The target is a RuvC-like resolvase from Caudoviricetes.

Target sequence: MRWVSVDPGEEYVGFCAWEDDQVVECFATTPRESFDLLEEHQPRTLVVEEFRLYPDKAKSLSRTTLVTAQHVGALTYWAFLHHCPVYLQSASVKKPTAAYCRAHDLQLVPPGKGSHAQDAQVHGYHWLLRHQGKPAHQTDLFGQFPYTTGGGDLL

Starting minibinder: EAFYLNAGNRPASVQIDDKTKETIGLLKLLYASDGDDKRAVVKVGDKIYPFKNVTNVKREREGDYVVFSFDAVLEDSKDPKDIHHVRIKRENKQ

Predicted starting complex, target first:
Amino acid sequence: MRWVSVDPGEEYVGFCAWEDDQVVECFATTPRESFDLLEEHQPRTLVVEEFRLYPDKAKSLSRTTLVTAQHVGALTYWAFLHHCPVYLQSASVKKPTAAYCRAHDLQLVPPGKGSHAQDAQVHGYHWLLRHQGKPAHQTDLFGQFPYTTGGGDLL
Amino acid sequence: EAFYLNAGNRPASVQIDDKTKETIGLLKLLYASDGDDKRAVVKVGDKIYPFKNVTNVKREREGDYVVFSFDAVLEDSKDPKDIHHVRIKRENKQ
Repeated sequence: MRWVSVDPGEEYVGFCAWEDDQVVECFATTPRESFDLLEEHQPRTLVVEEFRLYPDKAKSLSRTTLVTAQHVGALTYWAFLHHCPVYLQSASVKKPTAAYCRAHDLQLVPPGKGSHAQDAQVHGYHWLLRHQGKPAHQTDLFGQFPYTTGGGDLL
Repeated sequence: EAFYLNAGNRPASVQIDDKTKETIGLLKLLYASDGDDKRAVVKVGDKIYPFKNVTNVKREREGDYVVFSFDAVLEDSKDPKDIHHVRIKRENKQ
């Protein structure tokens, strides 16, 4: 079953596509491209980080924060039109879930500039833990690298 | 930035320059950039091809395939001008 987890945002959106408990692709993209990717993947389930304004953060409200809320709304509307169930998850699940991944050798994509792709993957793992118990083994993205190919004929 | 792709038990191929290898479920790509340090690793079966100086990263759709392509130098190469063209296709449907 194809499903998607998203870290919404104004300029950078984390997008992680899954087949059951395996990551198919994971990267940072733009809000516009995230909808092209949703049309491409046709997910049966959409997991999105909830936009929530906490009292201590209301004093630092920014345009980026408001645009992110608009992106969450647009994702929810896309899901409504496509009969795709949406699960909203608090940002607070990320730190404990990332710790769980480290403890159980569930390798995350590297944080690039920002952590958007990694955060989308983390949200996906939290959803799996909550709804399916343990994620099935994804032992590593690349495992150990026992050999480096030198110059010469490749493949 | 980071980018991960896994063939996920689907038909896939990797092309490096003029040579192509087709596979099912034995292809993975990881791309990561940290400022100007742009690296990729391609795994095909038991073989691993680490790359540095990655440029021209593209993700495109060709019919039923998703195509990722980039130009890069092998990590252990002593010639920074020995640029390889890497093209990875993964079947997107089924």

All structures and outcomes here are computed predictions of the binding interface, not measurements.

## Mutant 1

Binder Tyr4, on the first strand, packs against target Val23, Val109 and Leu141 and forms a backbone hydrogen bond with Cys26. Binder Leu74 contacts target Leu154. Where does Tyr4→Ser with Leu74→Ser stand relative to the starting design?

Prediction: Behind it. The complex cannot be modelled confidently. Two small polar side chains probably leave hydrophobic surface uncovered.

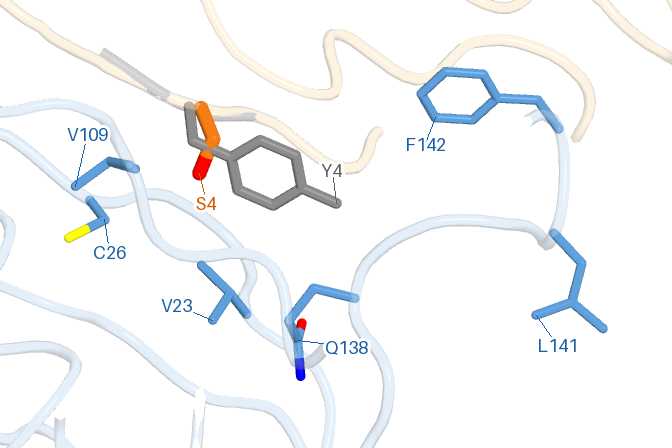
Tyr4→Ser near target Val23, Val109 and Leu141, with the old side chain gray, the new orange and target residues blue. Each close-up shows one of several predicted models, with close polar atoms joined by dashes; the discussion ignores those that don't recur across predictions.

## Mutant 2

Binder Leu30 rests on target Pro110 and Phe142, while binder Arg59 forms salt bridges with target Glu25 and Glu40. How do Tyr4→Phe, Leu30→Gly and Arg59→Tyr affect recognition?

Prediction: Recognition suffers badly, and no reliable pose emerges. Losing both leucine's packing and arginine's charge may explain it.

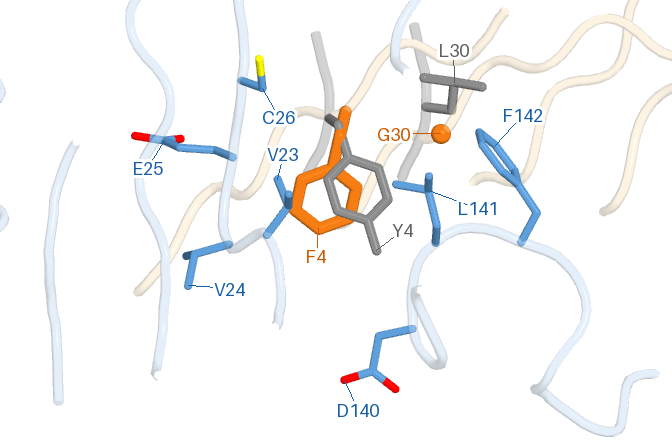
Tyr4→Phe and Leu30→Gly, with target Val23, Leu141 and Phe142.

## Mutant 3

Binder Lys43 lies against target Phe142. Which way does affinity move when Lys43→Arg joins Tyr4→Trp and Arg59→Phe?

Prediction: Downward, with the binder's placement uncertain. Tryptophan may crowd tyrosine's site, and phenylalanine cannot form salt bridges.

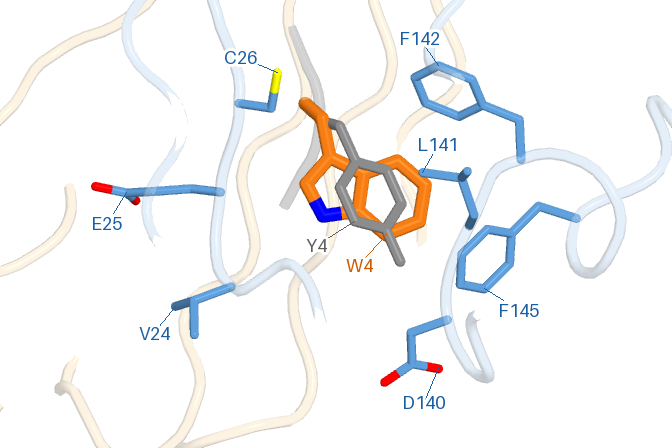
Tyr4→Trp, with target Cys26, Leu141 and Phe142.

## Mutant 4

Binder Tyr49 packs against target Thr149, Leu154 and Leu155 and hydrogen-bonds to the Leu155 backbone. Binder Leu5 grazes target Val24 and Glu25, and binder Arg61 grazes target Glu40. What do Leu5→Asn, Tyr49→Glu and Arg61→Ser do to affinity?

Prediction: They reduce it. No dependable pose results, but a carboxylate seems ill suited to two leucines beside acidic target Asp153.

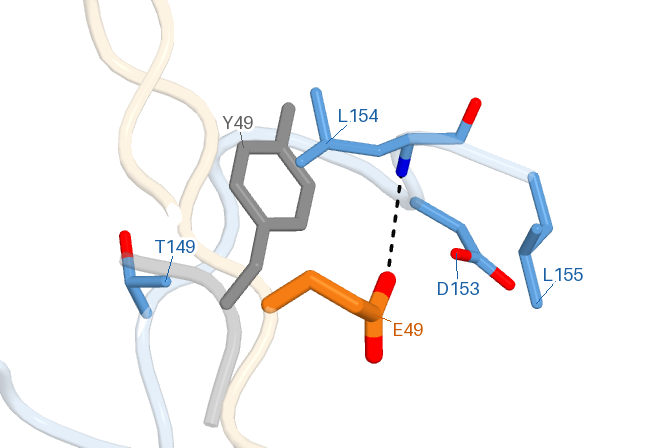
Tyr49→Glu, with target Asp153, Leu154 and Leu155.

## Mutant 5

Binder Arg90 hydrogen-bonds to the backbone of target Val24. Would Arg90→Lys, together with Tyr4→Lys and Arg59→Gln, improve on the running best?

Prediction: No, a large setback, with no convincing complex. The mutant plausibly suffers from putting charge into a hydrophobic site while removing it from an acidic one.

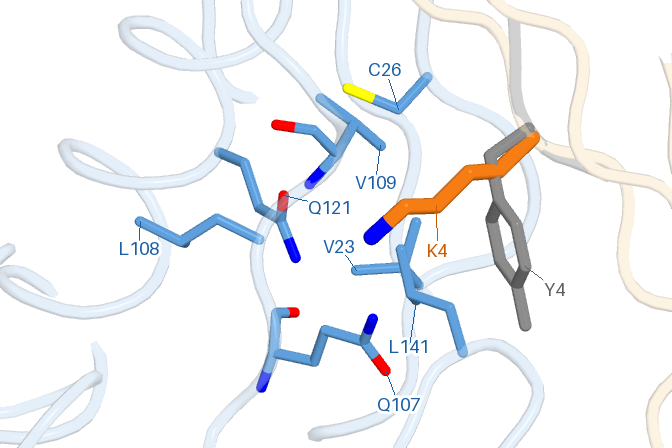
Tyr4→Lys laid onto the earlier pose, with target Val23, Val109 and Leu141.

## Mutant 6

Binder Lys28 contacts target Phe142 and hydrogen-bonds to the Asp140 backbone. Binder loop residue Asp76 brushes target Thr148 and Thr149. What is the binding outcome of Lys28→Arg with Asp76→Tyr?

Prediction: A reduction. Both side chains grow, but the pose is too uncertain to reveal a cause.

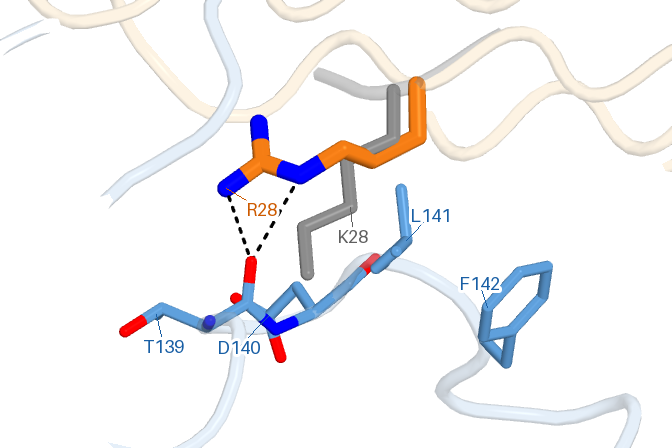
Lys28→Arg, with target Asp140 and Phe142.

## Mutant 7

Binder Ile48 packs against target Phe145, and binder Lys28 still reaches target Asp140 and Phe142. Where does Lys28→Ser with Ile48→Val stand relative to the running best?

Prediction: Ahead of it, and both mutations carry forward. Ser28 makes no lasting contact, while Val48 meets target Pro146. Binder Lys21 gains target Leu155, and binder Tyr49 shifts its hydrogen bond to the target Leu154 backbone. Shorter side chains may let this part of the target settle differently.

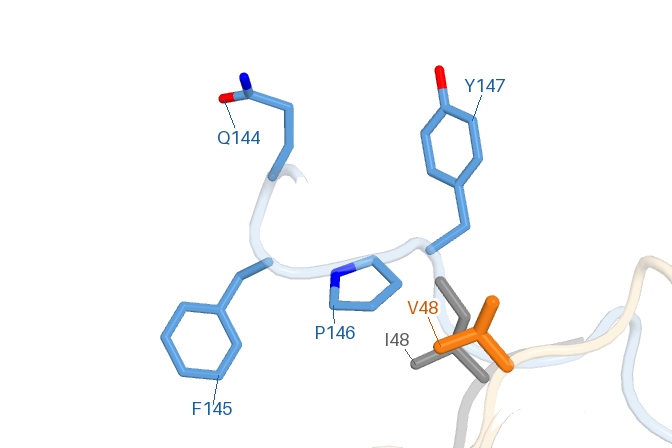
Ile48→Val, with target Phe145 and Pro146.

## Mutant 8

Binder Lys19 pairs with target Asp153 and touches Leu155. Binder Leu30 and Ala32 share target Pro110. How do Lys19→His, Leu30→Phe and Ala32→Pro affect recognition?

Prediction: Recognition suffers. His19 touches Asp153 without a salt bridge, and neither Phe30 nor Pro32 keeps steady contact. These losses probably outweigh a new salt bridge from binder Arg90 to target Glu25.

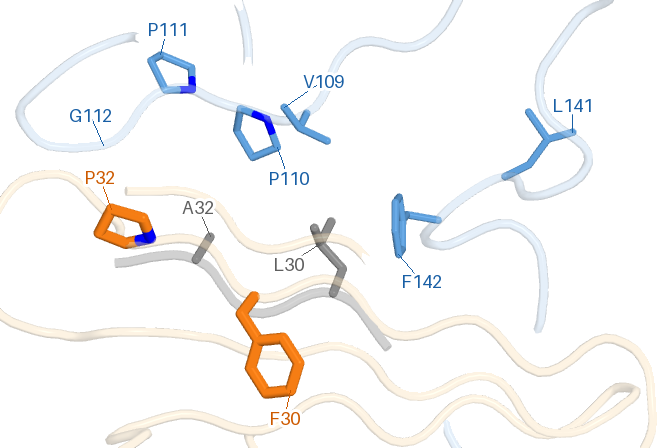
Leu30→Phe and Ala32→Pro, with target Pro110 and Phe142.

## Mutant 9

Binder Ile16, on the second strand, packs against target Leu154 and Leu155, and binder Arg90 bonds to the target Val24 backbone. Which way does affinity move with Ile16→Thr and Arg90→Ile?

Prediction: Sharply downward, with no trustworthy pose. Threonine likely covers the leucines less well, and isoleucine's side chain cannot hydrogen-bond.

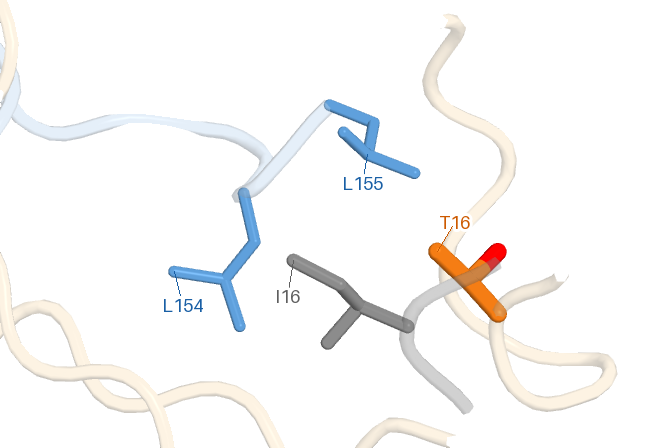
Ile16→Thr laid onto the earlier pose, with target Leu154 and Leu155.

## Mutant 10

Binder Ala32 sits on target Pro110, and binder Lys43 now only skims target Asp140 and Gly143. What do Ala32→Phe and Lys43→Ile do to affinity?

Prediction: They reduce it. Phe32 retains Pro110 and Ile43 gains target Phe145, while binder Asn92 loses target Glu40. The contacts offer no clear explanation.

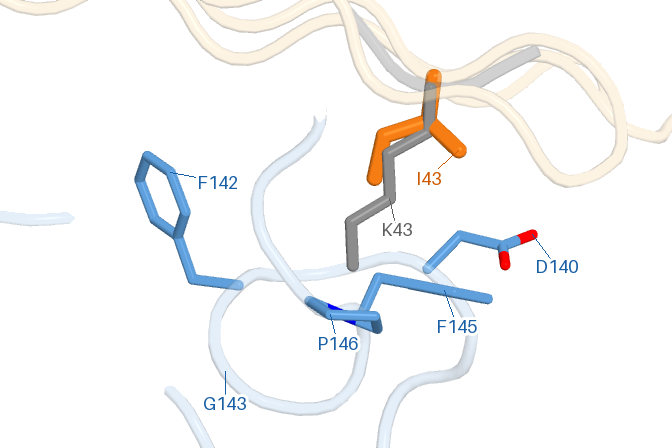
Lys43→Ile, with target Phe142 and Phe145.

## Mutant 11

Binder Gly63 lies in a loop with no steady target contact, while binder Ala32 touches target Pro110. Would Ala32→Ser with Gly63→Lys improve on the running best?

Prediction: Yes, a large improvement, making this the running best. Ser32 keeps Pro110, and Lys63 remains unengaged. Binder Arg59 loses both salt bridges, but binder Arg61 and Arg90 gain bridges to target Glu25, and Arg61 packs on target Leu37. Binder Arg10 also moves away from like-charged target Arg2. The benefit may come from this rearrangement of charges, though neither mutation can be credited alone.

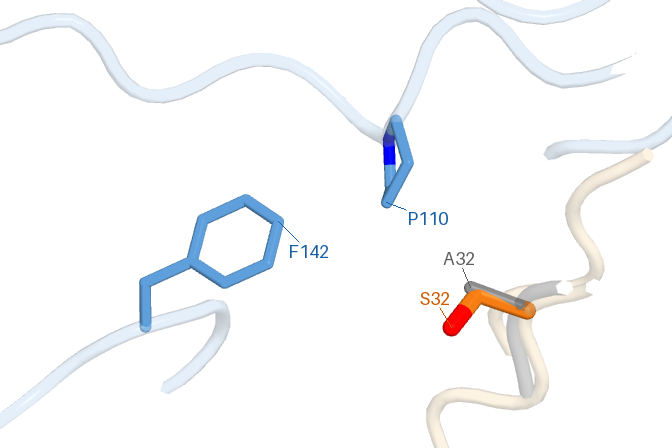
Ala32→Ser, with target Pro110 and Phe142.

## Mutant 12

Binder Arg61 now bridges target Glu25 and Glu40, and binder Tyr49 covers target Leu154 and Leu155. What is the binding outcome of Tyr49→Lys with Arg61→Asn?

Prediction: A large reduction, and the binder cannot be placed reliably. Removing an aromatic ring and two salt bridges probably weakens separate patches at once.

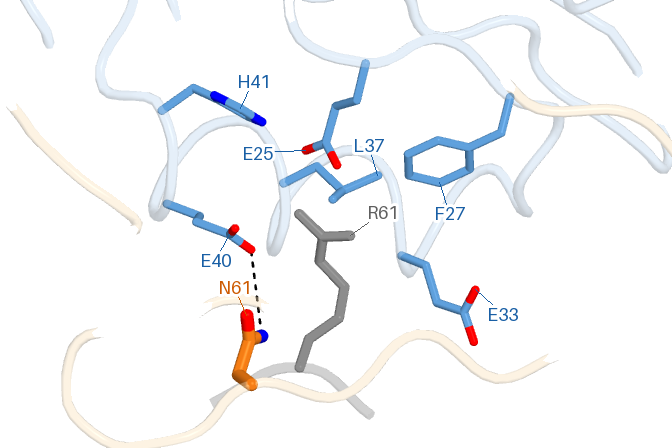
Arg61→Asn, with target Glu25, Leu37 and Glu40.

## Mutant 13

Binder Phe3 packs against target Phe27. Binder Arg59 now merely brushes target Phe27 and Ala28, and binder loop residue Gly45 has no steady partner. Where does the mutant with Phe3→His, Gly45→Leu and Arg59→Lys stand?

Prediction: Ahead of the running best, which it replaces. His3 keeps Phe27 and adds a hydrogen bond to target Glu25, while Leu45 and Lys59 make no lasting contacts. Binder Arg90 gains a salt bridge to target Glu40, although binder Arg10 returns near target Arg2. A polar ring plausibly suits this mixed aromatic and acidic surface, but it is not tested alone.

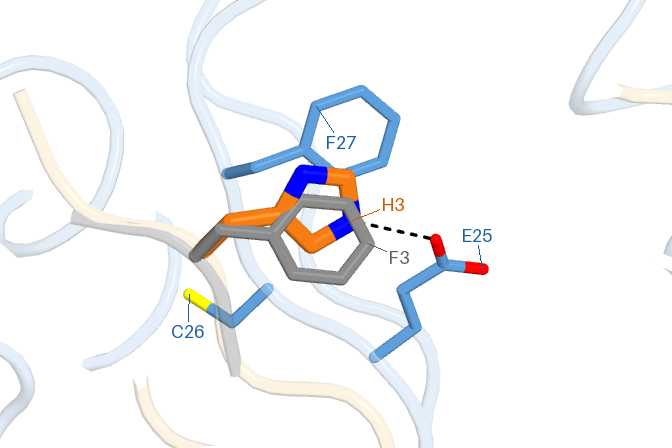
Phe3→His, with target Glu25 and Phe27.

## Mutant 14

Binder Ala2 touches target Pro110. Binder Tyr4 packs against target Val23 and Leu141 and pairs with the Cys26 backbone. How do Ala2→Met and Tyr4→Asn affect recognition?

Prediction: Recognition suffers badly. Met2 takes over Val23 and the Cys26 hydrogen bond, while Asn4 moves to target Val24. The strand appears to slip by two residues, perhaps because methionine suits the hydrophobic site better than asparagine.

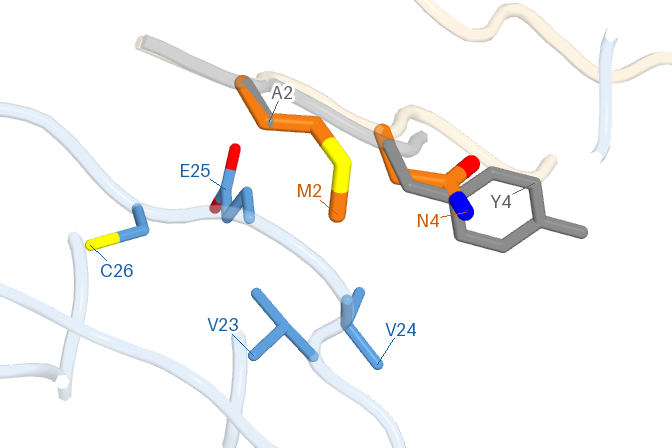
Ala2→Met and Tyr4→Asn, with the old binder laid onto the new pose beside target Val23, Val24 and Cys26.

## Mutant 15

Binder His3 engages target Glu25 and Phe27, binder Tyr4 contacts target Val23 and Leu141, and binder Arg10 lies near target Arg2. Which way does affinity move with His3→Arg, Tyr4→Phe and Arg10→Ala?

Prediction: Steeply downward. Arg3 keeps Phe27 but loses the Glu25 hydrogen bond, which may contribute. Yet Phe4 adds target Asp140 and Phe142 to its contacts and Ala10 removes a repulsion, so the size of the drop is unexplained.

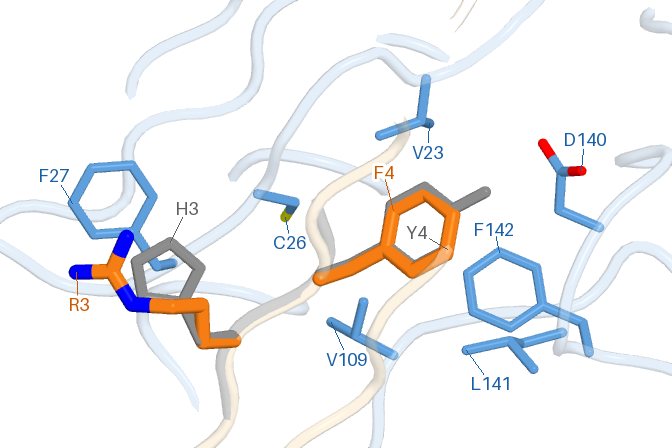
Tyr4→Phe and His3→Arg, with target Val23, Phe27 and Leu141.

## Mutant 16

Binder Ala2 rests on target Pro110, while binder Lys19 forms a salt bridge with target Asp153 and packs on Leu155. What do Ala2→Gln and Lys19→Leu do to affinity?

Prediction: They greatly reduce it, leaving the pose unresolved. Leucine cannot pair with aspartate, and glutamine may be too long for its position.

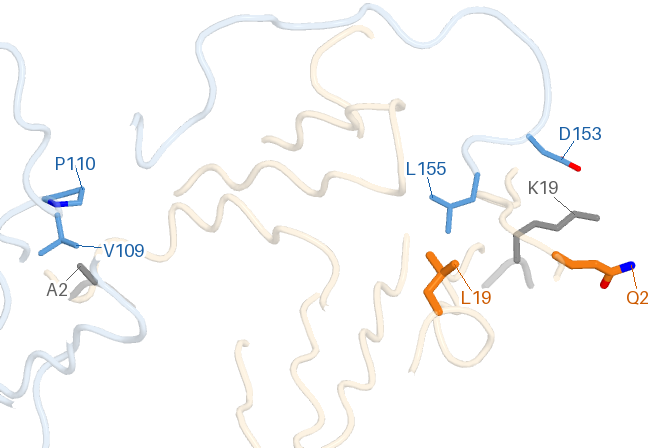
Ala2→Gln and Lys19→Leu laid onto the earlier pose, with target Pro110, Asp153 and Leu155.

## Mutant 17

Binder Asn6 pairs with target Val24 backbone to backbone, binder Tyr49 hydrogen-bonds to the target Leu154 backbone, and binder Asp76 grazes target Thr148. Would Asn6→Leu, Tyr49→Phe and Asp76→Gln improve on the running best?

Prediction: No, a major setback, with no credible pose. Tyrosine's hydroxyl may matter, although either other mutation could be responsible.

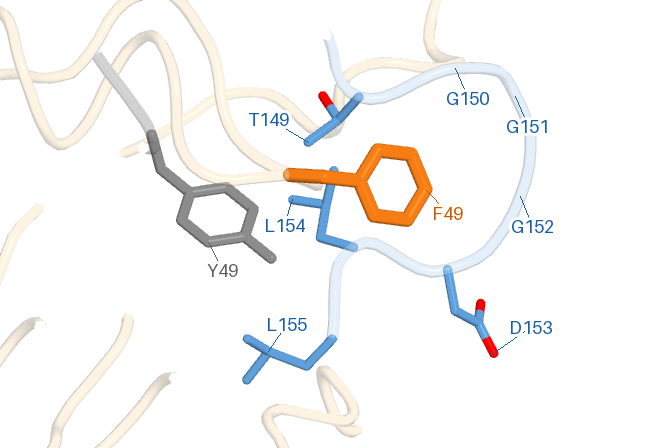
Tyr49→Phe laid onto the earlier pose, with target Leu154 and Leu155.

## Mutant 18

Binder Tyr4 covers target Val23 and Leu141, binder Tyr49 covers target Leu154 and Leu155, and binder Lys47 has no steady partner. What is the binding outcome of Tyr4→Val, Lys47→Phe and Tyr49→Leu?

Prediction: A large reduction. Val4 keeps the backbone bond to target Cys26 but trades its packing partners for Val109. Leu49 only skims Leu155, and Phe47 stays unengaged. Hydrophobicity alone seems unable to replace the tyrosines' reach.

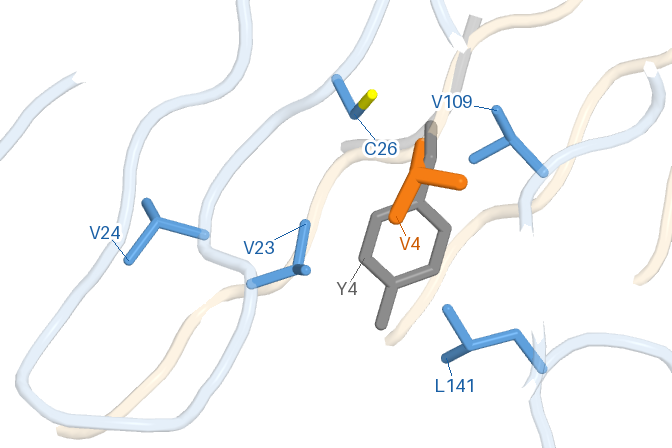
Tyr4→Val, with target Val23, Cys26, Val109 and Leu141.

## The overall best

Mutant 13 is best, with a confidently modelled interface and predicted binding far better than the start. It carries Phe3→His, Lys28→Ser, Ala32→Ser, Gly45→Leu, Ile48→Val, Arg59→Lys and Gly63→Lys.

Final sequence: EAHYLNAGNRPASVQIDDKTKETIGLLSLLYSSDGDDKRAVVKVLDKVYPFKNVTNVKKEREKDYVVFSFDAVLEDSKDPKDIHHVRIKRENKQ

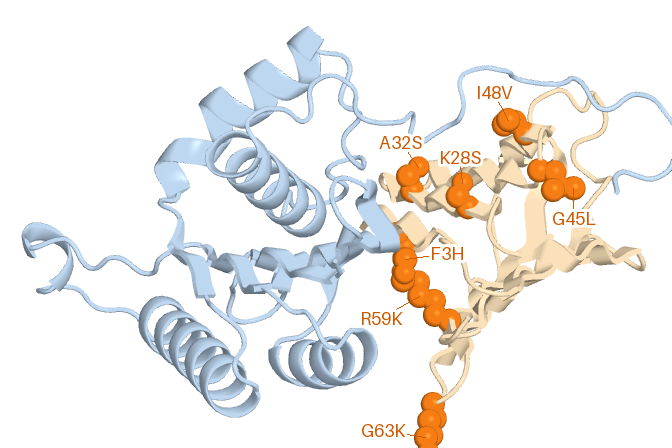
The final complex, with the target pale blue, the binder pale orange and side chains that differ from the start as orange spheres.

## What the target wants

The predictions favor a binder strand paired with target Val24 and Cys26, carrying a small residue at position 2, histidine at 3 and tyrosine at 4. They favor hydrophobic cover for target Leu154 and Leu155 from binder Val14, Ile16, Tyr49 and Leu74, and for target Pro110 and Phe142 from binder Leu30. Small side chains at binder positions 28, 32 and 48 accompany the gains.

Positive charges are favored opposite the acids: binder Lys19 at target Asp153, and binder Arg61 and Arg90 at target Glu25 and Glu40. Binder Arg59 appears replaceable once Arg61 serves that patch.

The predictions discourage replacing binder Tyr4 or Tyr49, removing these salt bridges, or enlarging binder positions 2, 30 and 32 with bulky groups. Every mutant combines mutations, so each single-position preference remains an inference.